# Side-chain replacements in a nanobody against a bacterial M15 family peptidase

The target is a bacterial M15 family peptidase, possibly a single domain of it.

Target sequence: MPTRSLSDAVKELADAYSMASLAYMMTYPNAPQPFVTCVYRTTEEQLELYAQGRTKPGKILTQLKSGSKHNTKPSRAIDIAFRLAGGGLTWDKKHFINFAEIIKSMNPAVKWGGDWKKFKDYPHFEI

Starting nanobody, numbered sequentially along the chain: EVQLVESGGGLVQAGGSLRLSCVASGITLDKHVMAWYRQPPGNERDWVATIVRSGTFYADSVKGRFTVSRDNAKNTLYLQMNSLEPEDTATYYCWDFRNKIWGQGTLVTVSS

Backbone model:
Amino acid sequence: MPTRSLSDAVKELADAYSMASLAYMMTYPNAPQPFVTCVYRTTEEQLELYAQGRTKPGKILTQLKSGSKHNTKPSRAIDIAFRLAGGGLTWDKKHFINFAEIIKSMNPAVKWGGDWKKFKDYPHFEI
Amino acid sequence: EVQLVESGGGLVQAGGSLRLSCVASGITLDKHVMAWYRQPPGNERDWVATIVRSGTFYADSVKGRFTVSRDNAKNTLYLQMNSLEPEDTATYYCWDFRNKIWGQGTLVTVSS
């Protein structure tokens, strides 16, 4: 099962995420707040994810069969969503844009999947 | 009305120092995430430094030479720039992430 702990991410990425989360809360205190959904997953888990929308039903979620930055230990990637005040999660693009702006102003080595040209992955942040 | 006004720019020899100021009105700076950006002539605006409460973050090109700070009593953000290089020549802007506003900028020219 994919992990959600920052301790599974490379330290530089985990530190950038932690401080960006604080900065996001200070900047947008009334907006949904960032919530880590995935850090590390195995190559087998990656293959299962790849199969969705191809050999299994559902929406296509990844373009990578293997070699994801989530697949290394420690992980070089973190996926997030945003937690609503009343519970539940949102993937509204606006929140990812605002968070990406902040985290890049703390560590420019962090790359955001929303900047990718063709296959945008708004939840995804990597180093 | 929220305003940011940068000052302290000028002409300086390589190796020299300058301190930039960004005075805010209409907001309380110590409660905001603030940053310095710079725009070299003919180029895009580049991130320089960010301050979050007392935590500070710097672009690799300025790390160890520049220090961002704030004076809450004066509602002023500072950028202390030491060991200046010609590559630091740019218009420097302060930025408030919450209001998404820039100041007018202050020009720094570093001669070799």
């Amino acid at each position: 099962m994919p992990t959600r702990s920052l301790s599974d991410a490379v330290k530089e990425l985990a530190d950038a995420y932690s401080m960006a989360s604080l900065a996001y809360m200070m900047t947008y205190p009334n907006a949904p707040q960032p919530f880590v959904t995935c850090v590390y997953r195995t190559t087998e888990e990656q293959l299962e994810l790849y199969a969705q929308g191809r050999t299994k039903p559902g929406k296509i979620l990844t373009q990578l069969k293997s070699g994801s930055k989530h697949n290394t230990k420690p992980s070089r990637a973190i996926d997030i969503a945003f937690r609503l005040a009343g519970g539940g999660l949102t993937w509204d693009k606006k929140h990812f844009i605002n968070f990406a702006e902040i985290i890049k102003s703390m560590n420019p080595a962090v790359k955001w999947g929303g900047d990718w040209k063709k296959f945008k992955d708004y939840p995804h942040f990597e180093i | 009305e929220v305003q940011l006004v940068e000052s302290g720019g000028g002409l300086v020899q390589a190796g020299g120092s300058l301190r930039l100021s960004c005075v805010a009105s209409g907001i309380t700076l110590d409660k905001h995430v603030m940053a310095w950006y710079r725009q070299p002539p003919g180029n895009e605006r580049d991130w320089v430094a960010t301050i979050v409460r007392s935590g500070t973050f710097y672009a690799d090109s300025v790390k160890g030479r520049f220090t961002v700070s704030r004076d809450n009593a004066k509602n002023t953000l500072y950028l202390q720039m030491n060991s200046l290089e010609p590559e630091d020549t740019a218009t420097y802007y302060c930025w408030d992430f919450r209001n998404k506003i820039w100041g007018q900028g202050t020009l720094v020219t570093v001669s070799s």

All structures and outcomes here are computed rather than measured, with each replacement judged by how a structure prediction rates the interface.

## Mutant 1: V52->I, F97->Y, K100->D

Binder V52 in CDR2 grows slightly, while in CDR3 F97 gains a hydroxyl and K100 reverses charge. The starting design has no reliable placement on the target, so its contacts are unknown. The mutant is predicted to bind more weakly. It cannot be placed either, leaving the loss unexplained, and the start remains the working design.

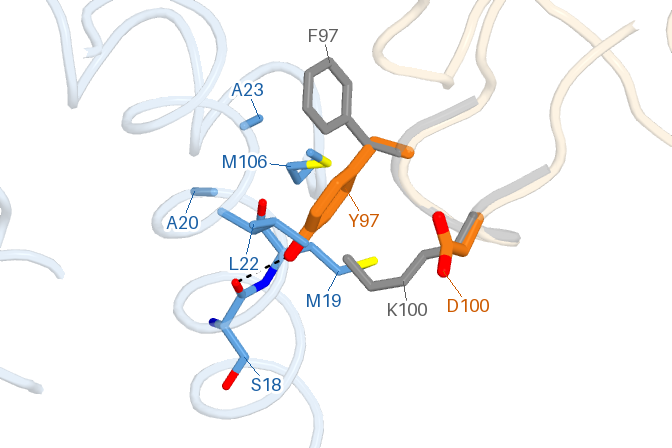
Binder F97->Y and K100->D near target M19, L22, A23 and M106, with the old binder overlaid on the new pose (old side chains gray, new ones orange, target residues blue). Each close-up shows one of several predicted models, with close polar atoms joined by dashes; some don't hold up in repeat predictions, and the text doesn't count them.

## Mutant 2: F97->H

Binder F97, with no known partner, becomes a smaller, more polar histidine. This comes out behind in the prediction. The pose stays uncertain, so no contact accounts for the result.

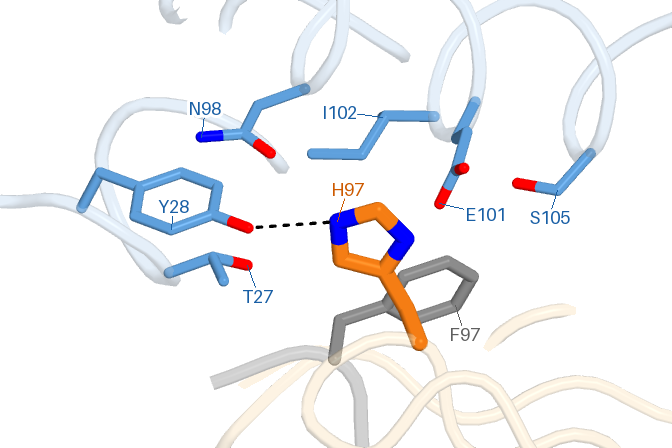
Binder F97->H near target Y28, E101, I102 and S105.

## Mutant 3: R98->L

Leucine removes the charge of binder R98 in CDR3, whose contacts are likewise unknown. The predicted effect is negative. Without a dependable pose, the cause remains open.

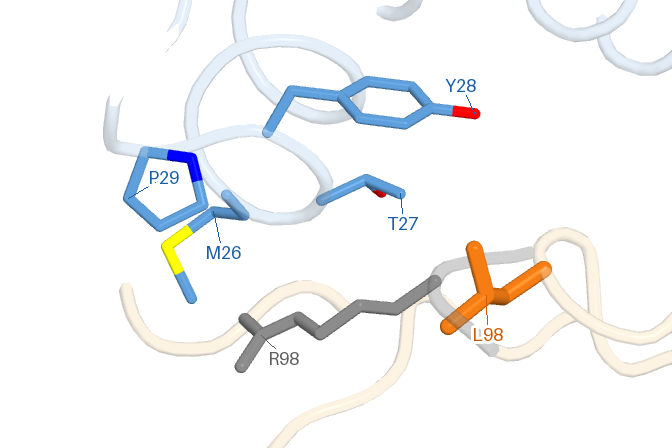
Binder R98->L beside target M26, T27, Y28 and P29.

## Mutant 4: K100->N

Binder K100, also without an assigned partner, becomes a shorter, neutral asparagine. The mutant is a poorer predicted binder. Its placement is too doubtful to suggest why.

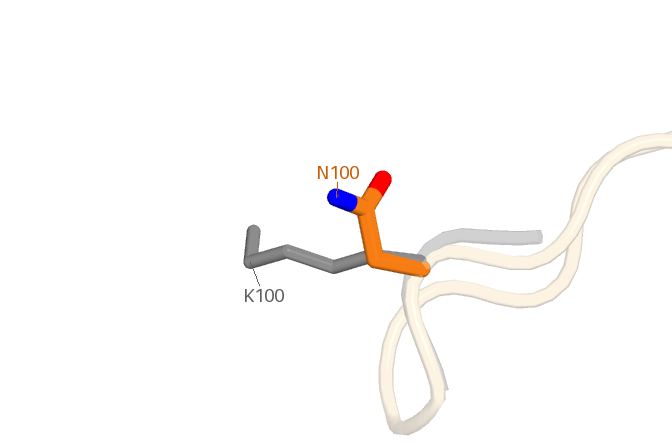
Binder K100->N, with the old binder overlaid on the new pose and no target residue close enough to draw.

## Mutant 5: R98->K

Lysine keeps the positive charge of binder R98 but gives up its guanidinium group. Predicted binding is about the same. Neither design docks convincingly, so this says little about whether the two residues are interchangeable. The start is still the working design.

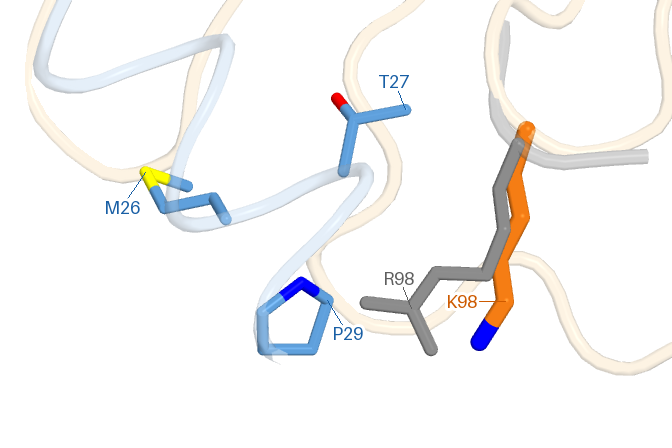
Binder R98->K beside target M26, T27 and P29.

## Mutant 6: G55->I, F57->M

In the binder's CDR2, where no contacts are yet defined, G55 gains a branched hydrophobic side chain and F57 becomes a flexible methionine. This mutant is predicted to bind far more tightly and becomes the working design.

A credible pose now appears, with binder I55 against target M19 and binder M57 against target M19 and M106. Both target methionines lie in helices and offer nonpolar surface. Covering it plausibly anchors CDR2, and losing glycine may also stiffen the loop, but the two replacements' contributions cannot be separated here.

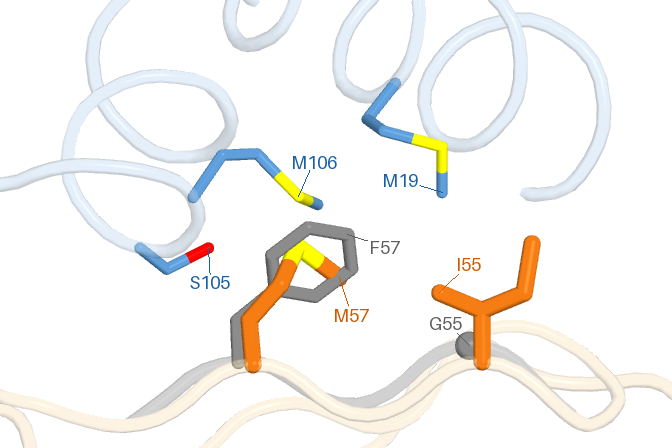
Binder G55->I and F57->M with target M19, S105 and M106.

## Mutant 7: R98->L

Leucine is tried again at binder R98, which now hydrogen-bonds to the backbone of target M26. Predicted binding is much weaker, and the defined pose is lost. Leucine's side chain cannot donate a hydrogen bond, which suggests that this link helps hold CDR3 in place. R98 stays.

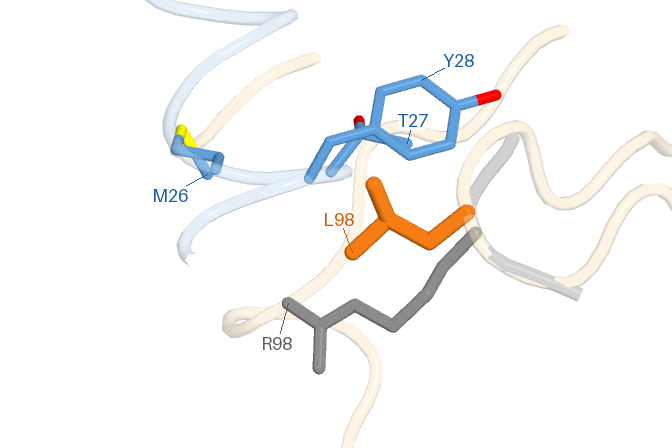
Binder R98->L overlaid on the earlier pose, near target M26, T27 and Y28.

## Mutant 8: R53->L

Binder R53 in CDR2, which rests against target M26, becomes leucine. The mutant comes out ahead in the prediction, and L53 joins the working design.

Leucine keeps the contact with target M26, although binder V33 loses its own. A nonpolar side chain probably suits methionine better because no charge has to be drawn out of water. The same replacement thus has opposite effects at binder positions 53 and 98, apparently because one arginine supplies packing and the other a hydrogen bond.

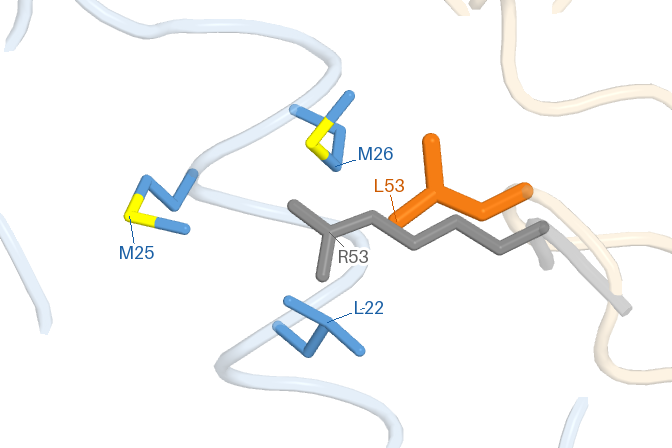
Binder R53->L with target L22, M25 and M26.

## Mutant 9: F97->Y

Binder F97 lies against E101, I102 and S105 on a target helix, and tyrosine adds a hydroxyl to its ring. The predicted effect is strongly negative, so F97 stays.

Y97 touches target I102 and hydrogen-bonds to S105, but no longer packs against E101 or S105. Binder V33 regains contact with target M26. The hydroxyl may push the ring out of a snug fit, at a cost that the new hydrogen bond does not repay.

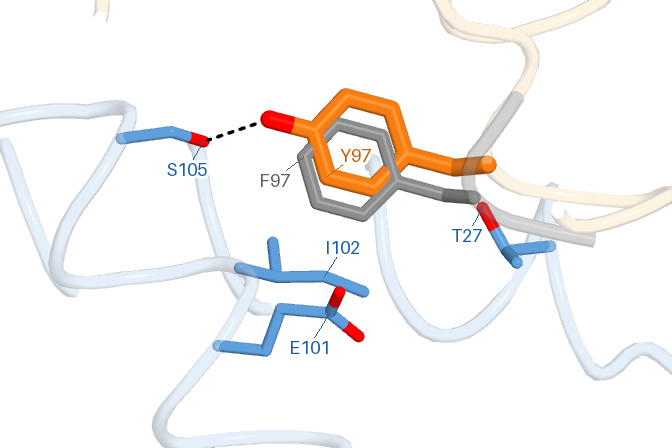
Binder F97->Y with target T27, E101, I102 and S105.

## Mutant 10: L53->I, F97->Y, R98->Q

These replacements alter binder L53, which touches target M26; binder F97, which meets target E101, I102 and S105; and binder R98, which bonds to the M26 backbone. The mutant falls far behind in the prediction and has no trustworthy pose. F97->Y is costly alone and could be enough, so the effects of the other two are unclear.

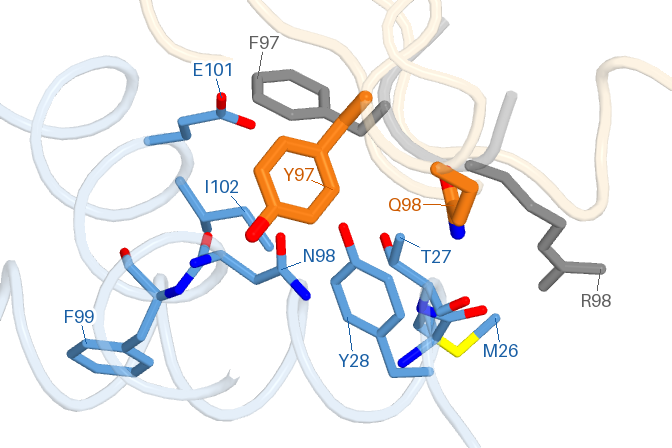
Binder F97->Y and R98->Q overlaid on the earlier pose, near target M26, T27, E101 and I102.

## Mutant 11: R98->I

Isoleucine replaces binder R98, the hydrogen-bond donor to the backbone of target M26. The result is a much poorer predicted binder, with no settled placement. As with leucine, a shorter, nonpolar side chain probably fails because it cannot supply that bond.

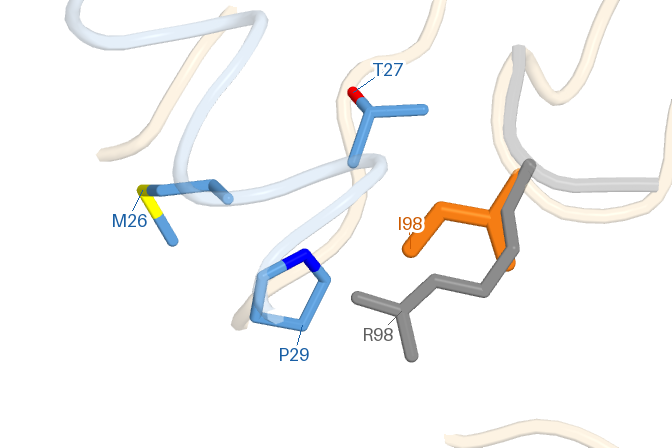
Binder R98->I beside target M26, T27 and P29.

## Mutant 12: L53->G, I55->L

Binder L53 loses the side chain that touches target M26, while binder I55, against target M19, changes its branching. Predicted binding is far weaker, and the pose becomes uncertain. Glycine may remove packing and loosen CDR2, though leucine could also fit poorly at position 55. Neither replacement is kept.

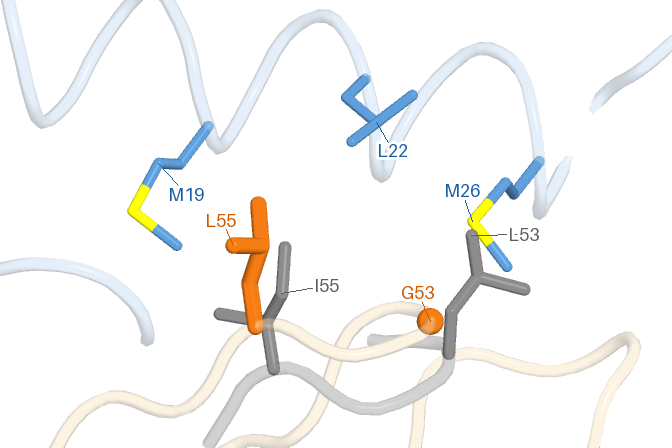
Binder L53->G and I55->L with target M19, L22 and M26.

## Mutant 13: L53->I, F97->M, R98->E

Binder L53, against target M26, changes shape, and binder F97 loses the ring that meets target E101, I102 and S105. Binder R98, bonded to the M26 backbone, reverses charge. The mutant is predicted to bind much more weakly and cannot be placed reliably. Glutamate's inability to donate that hydrogen bond is one possible cause, alongside disturbed packing. The working design remains mutant 8.

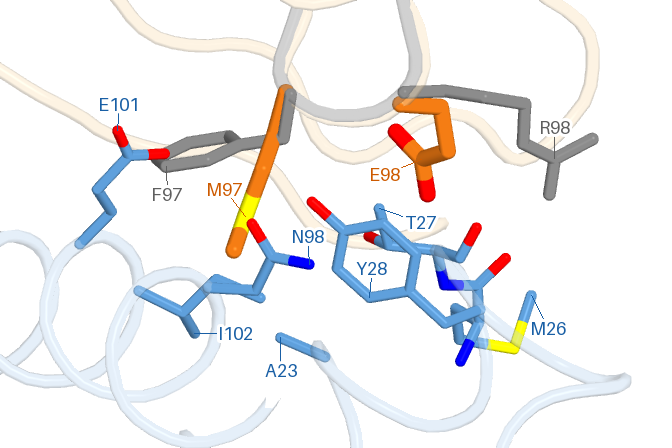
Binder F97->M and R98->E overlaid on the earlier pose, near target M26, T27, E101 and I102.

## Mutant 14: H32->K, M57->F, W95->R

Binder H32 in CDR1 has no consistent target contact and becomes lysine. Binder M57, against target M19 and M106, returns to phenylalanine. Binder W95 in CDR3, which only grazes target E101, becomes arginine. Predicted binding is stronger, and all three enter the working design.

R95 forms a salt bridge with target E101, while binder K100 gives up its own bridge to that residue. F57 touches both methionines, and K32 still has no lasting partner. Binder V52 trades target L22 for M26, the backbone of binder F97 hydrogen-bonds to target Y28, and binder R98 now lies against target T27.

The new charge pair is a plausible source of the gain, but no replacement is tested alone. The tolerated return of F57 also hints that I55 mattered more in mutant 6.

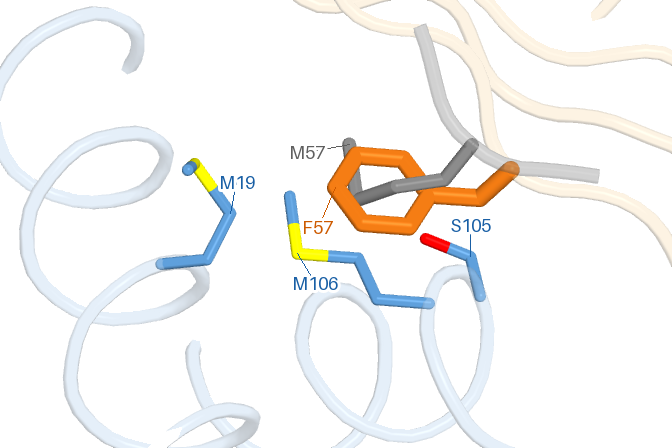
Binder M57->F with target M19, S105 and M106.

## Mutant 15: F57->V, K100->L

Binder F57, spanning target M19 and M106, shrinks to valine. Binder K100, hydrogen-bonded to target Y28 and N98, becomes leucine. The pair comes out far behind in the prediction and is dropped.

V57 reaches only M106, L100 makes no persistent contact, and binder F97 loses its backbone bond to target Y28. Reduced hydrophobic coverage and lost polar links probably both contribute, in unknown proportions.

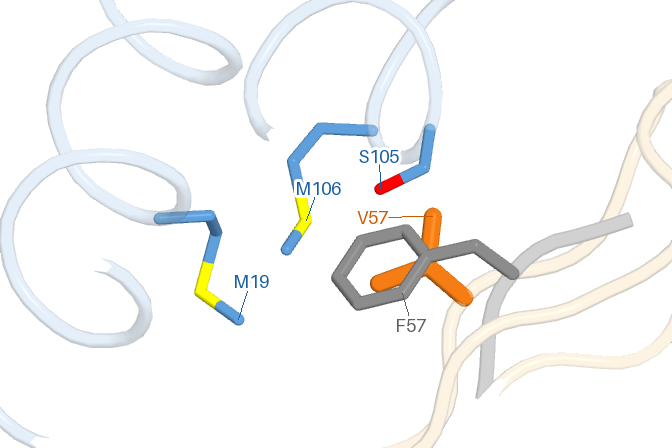
Binder F57->V with target M19, S105 and M106.

## Mutant 16: V33->K, R95->Y

Binder V33 in CDR1, which touches target A23 and M26, becomes lysine. Tyrosine replaces binder R95, the salt-bridge partner of target E101. The mutant is a far poorer predicted binder, and its placement is unresolved. A long, charged side chain at a nonpolar contact could be responsible, as could the loss of the charge pair. Neither replacement is carried forward.

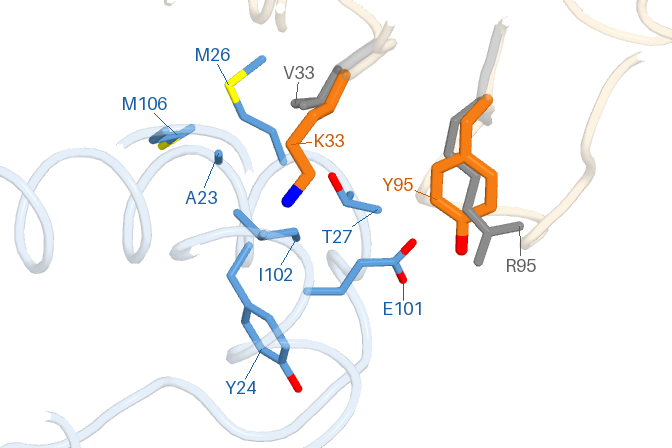
Binder V33->K and R95->Y overlaid on the earlier pose, near target A23, M26, E101 and I102.

## The design with H32->K, R53->L, G55->I and W95->R

Mutant 14 is the best design overall. It is predicted to bind far more tightly than the start, although confidence in its modelled interface is only moderate.

Final sequence: EVQLVESGGGLVQAGGSLRLSCVASGITLDKKVMAWYRQPPGNERDWVATIVLSITFYADSVKGRFTVSRDNAKNTLYLQMNSLEPEDTATYYCRDFRNKIWGQGTLVTVSS

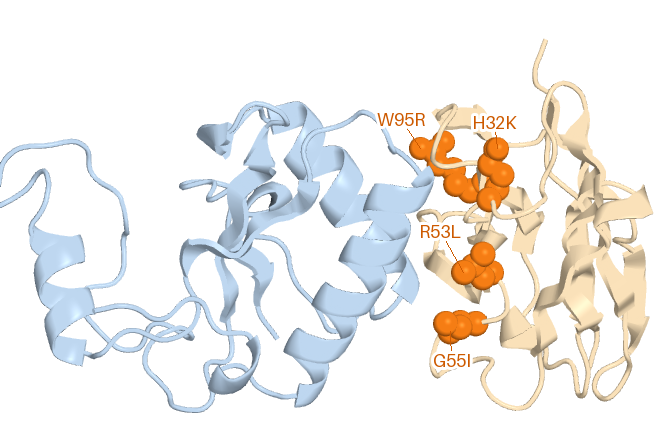
The whole final complex, with the target pale blue, the binder pale orange and side chains that differ from the start as orange spheres.

## What the predictions favor against this target

The predictions favor nonpolar side chains over target M19, A23, M26 and M106. Binder V33, V52 and L53 gather around M26, I55 meets M19, and position 57 reaches both M19 and M106 as either phenylalanine or methionine. Binder W47 in the framework and T50 in CDR2 hydrogen-bond to target S105, though neither is varied here.

In CDR3, they favor phenylalanine at 97 against target E101, I102 and S105, flanked by long, basic side chains. Binder R95 pairs with target E101, and binder K100 hydrogen-bonds to target Y28 and N98. Binder R98 bonds to the target backbone, at T27 in the final design and M26 earlier.

The clearest things to avoid are leucine or isoleucine at binder position 98 and tyrosine at 97, with histidine at 97 also unfavorable in the starting design. Glycine at 53, valine at 57, lysine at 33, tyrosine at 95 and leucine at 100 are suspect too, but that evidence comes only from combined replacements.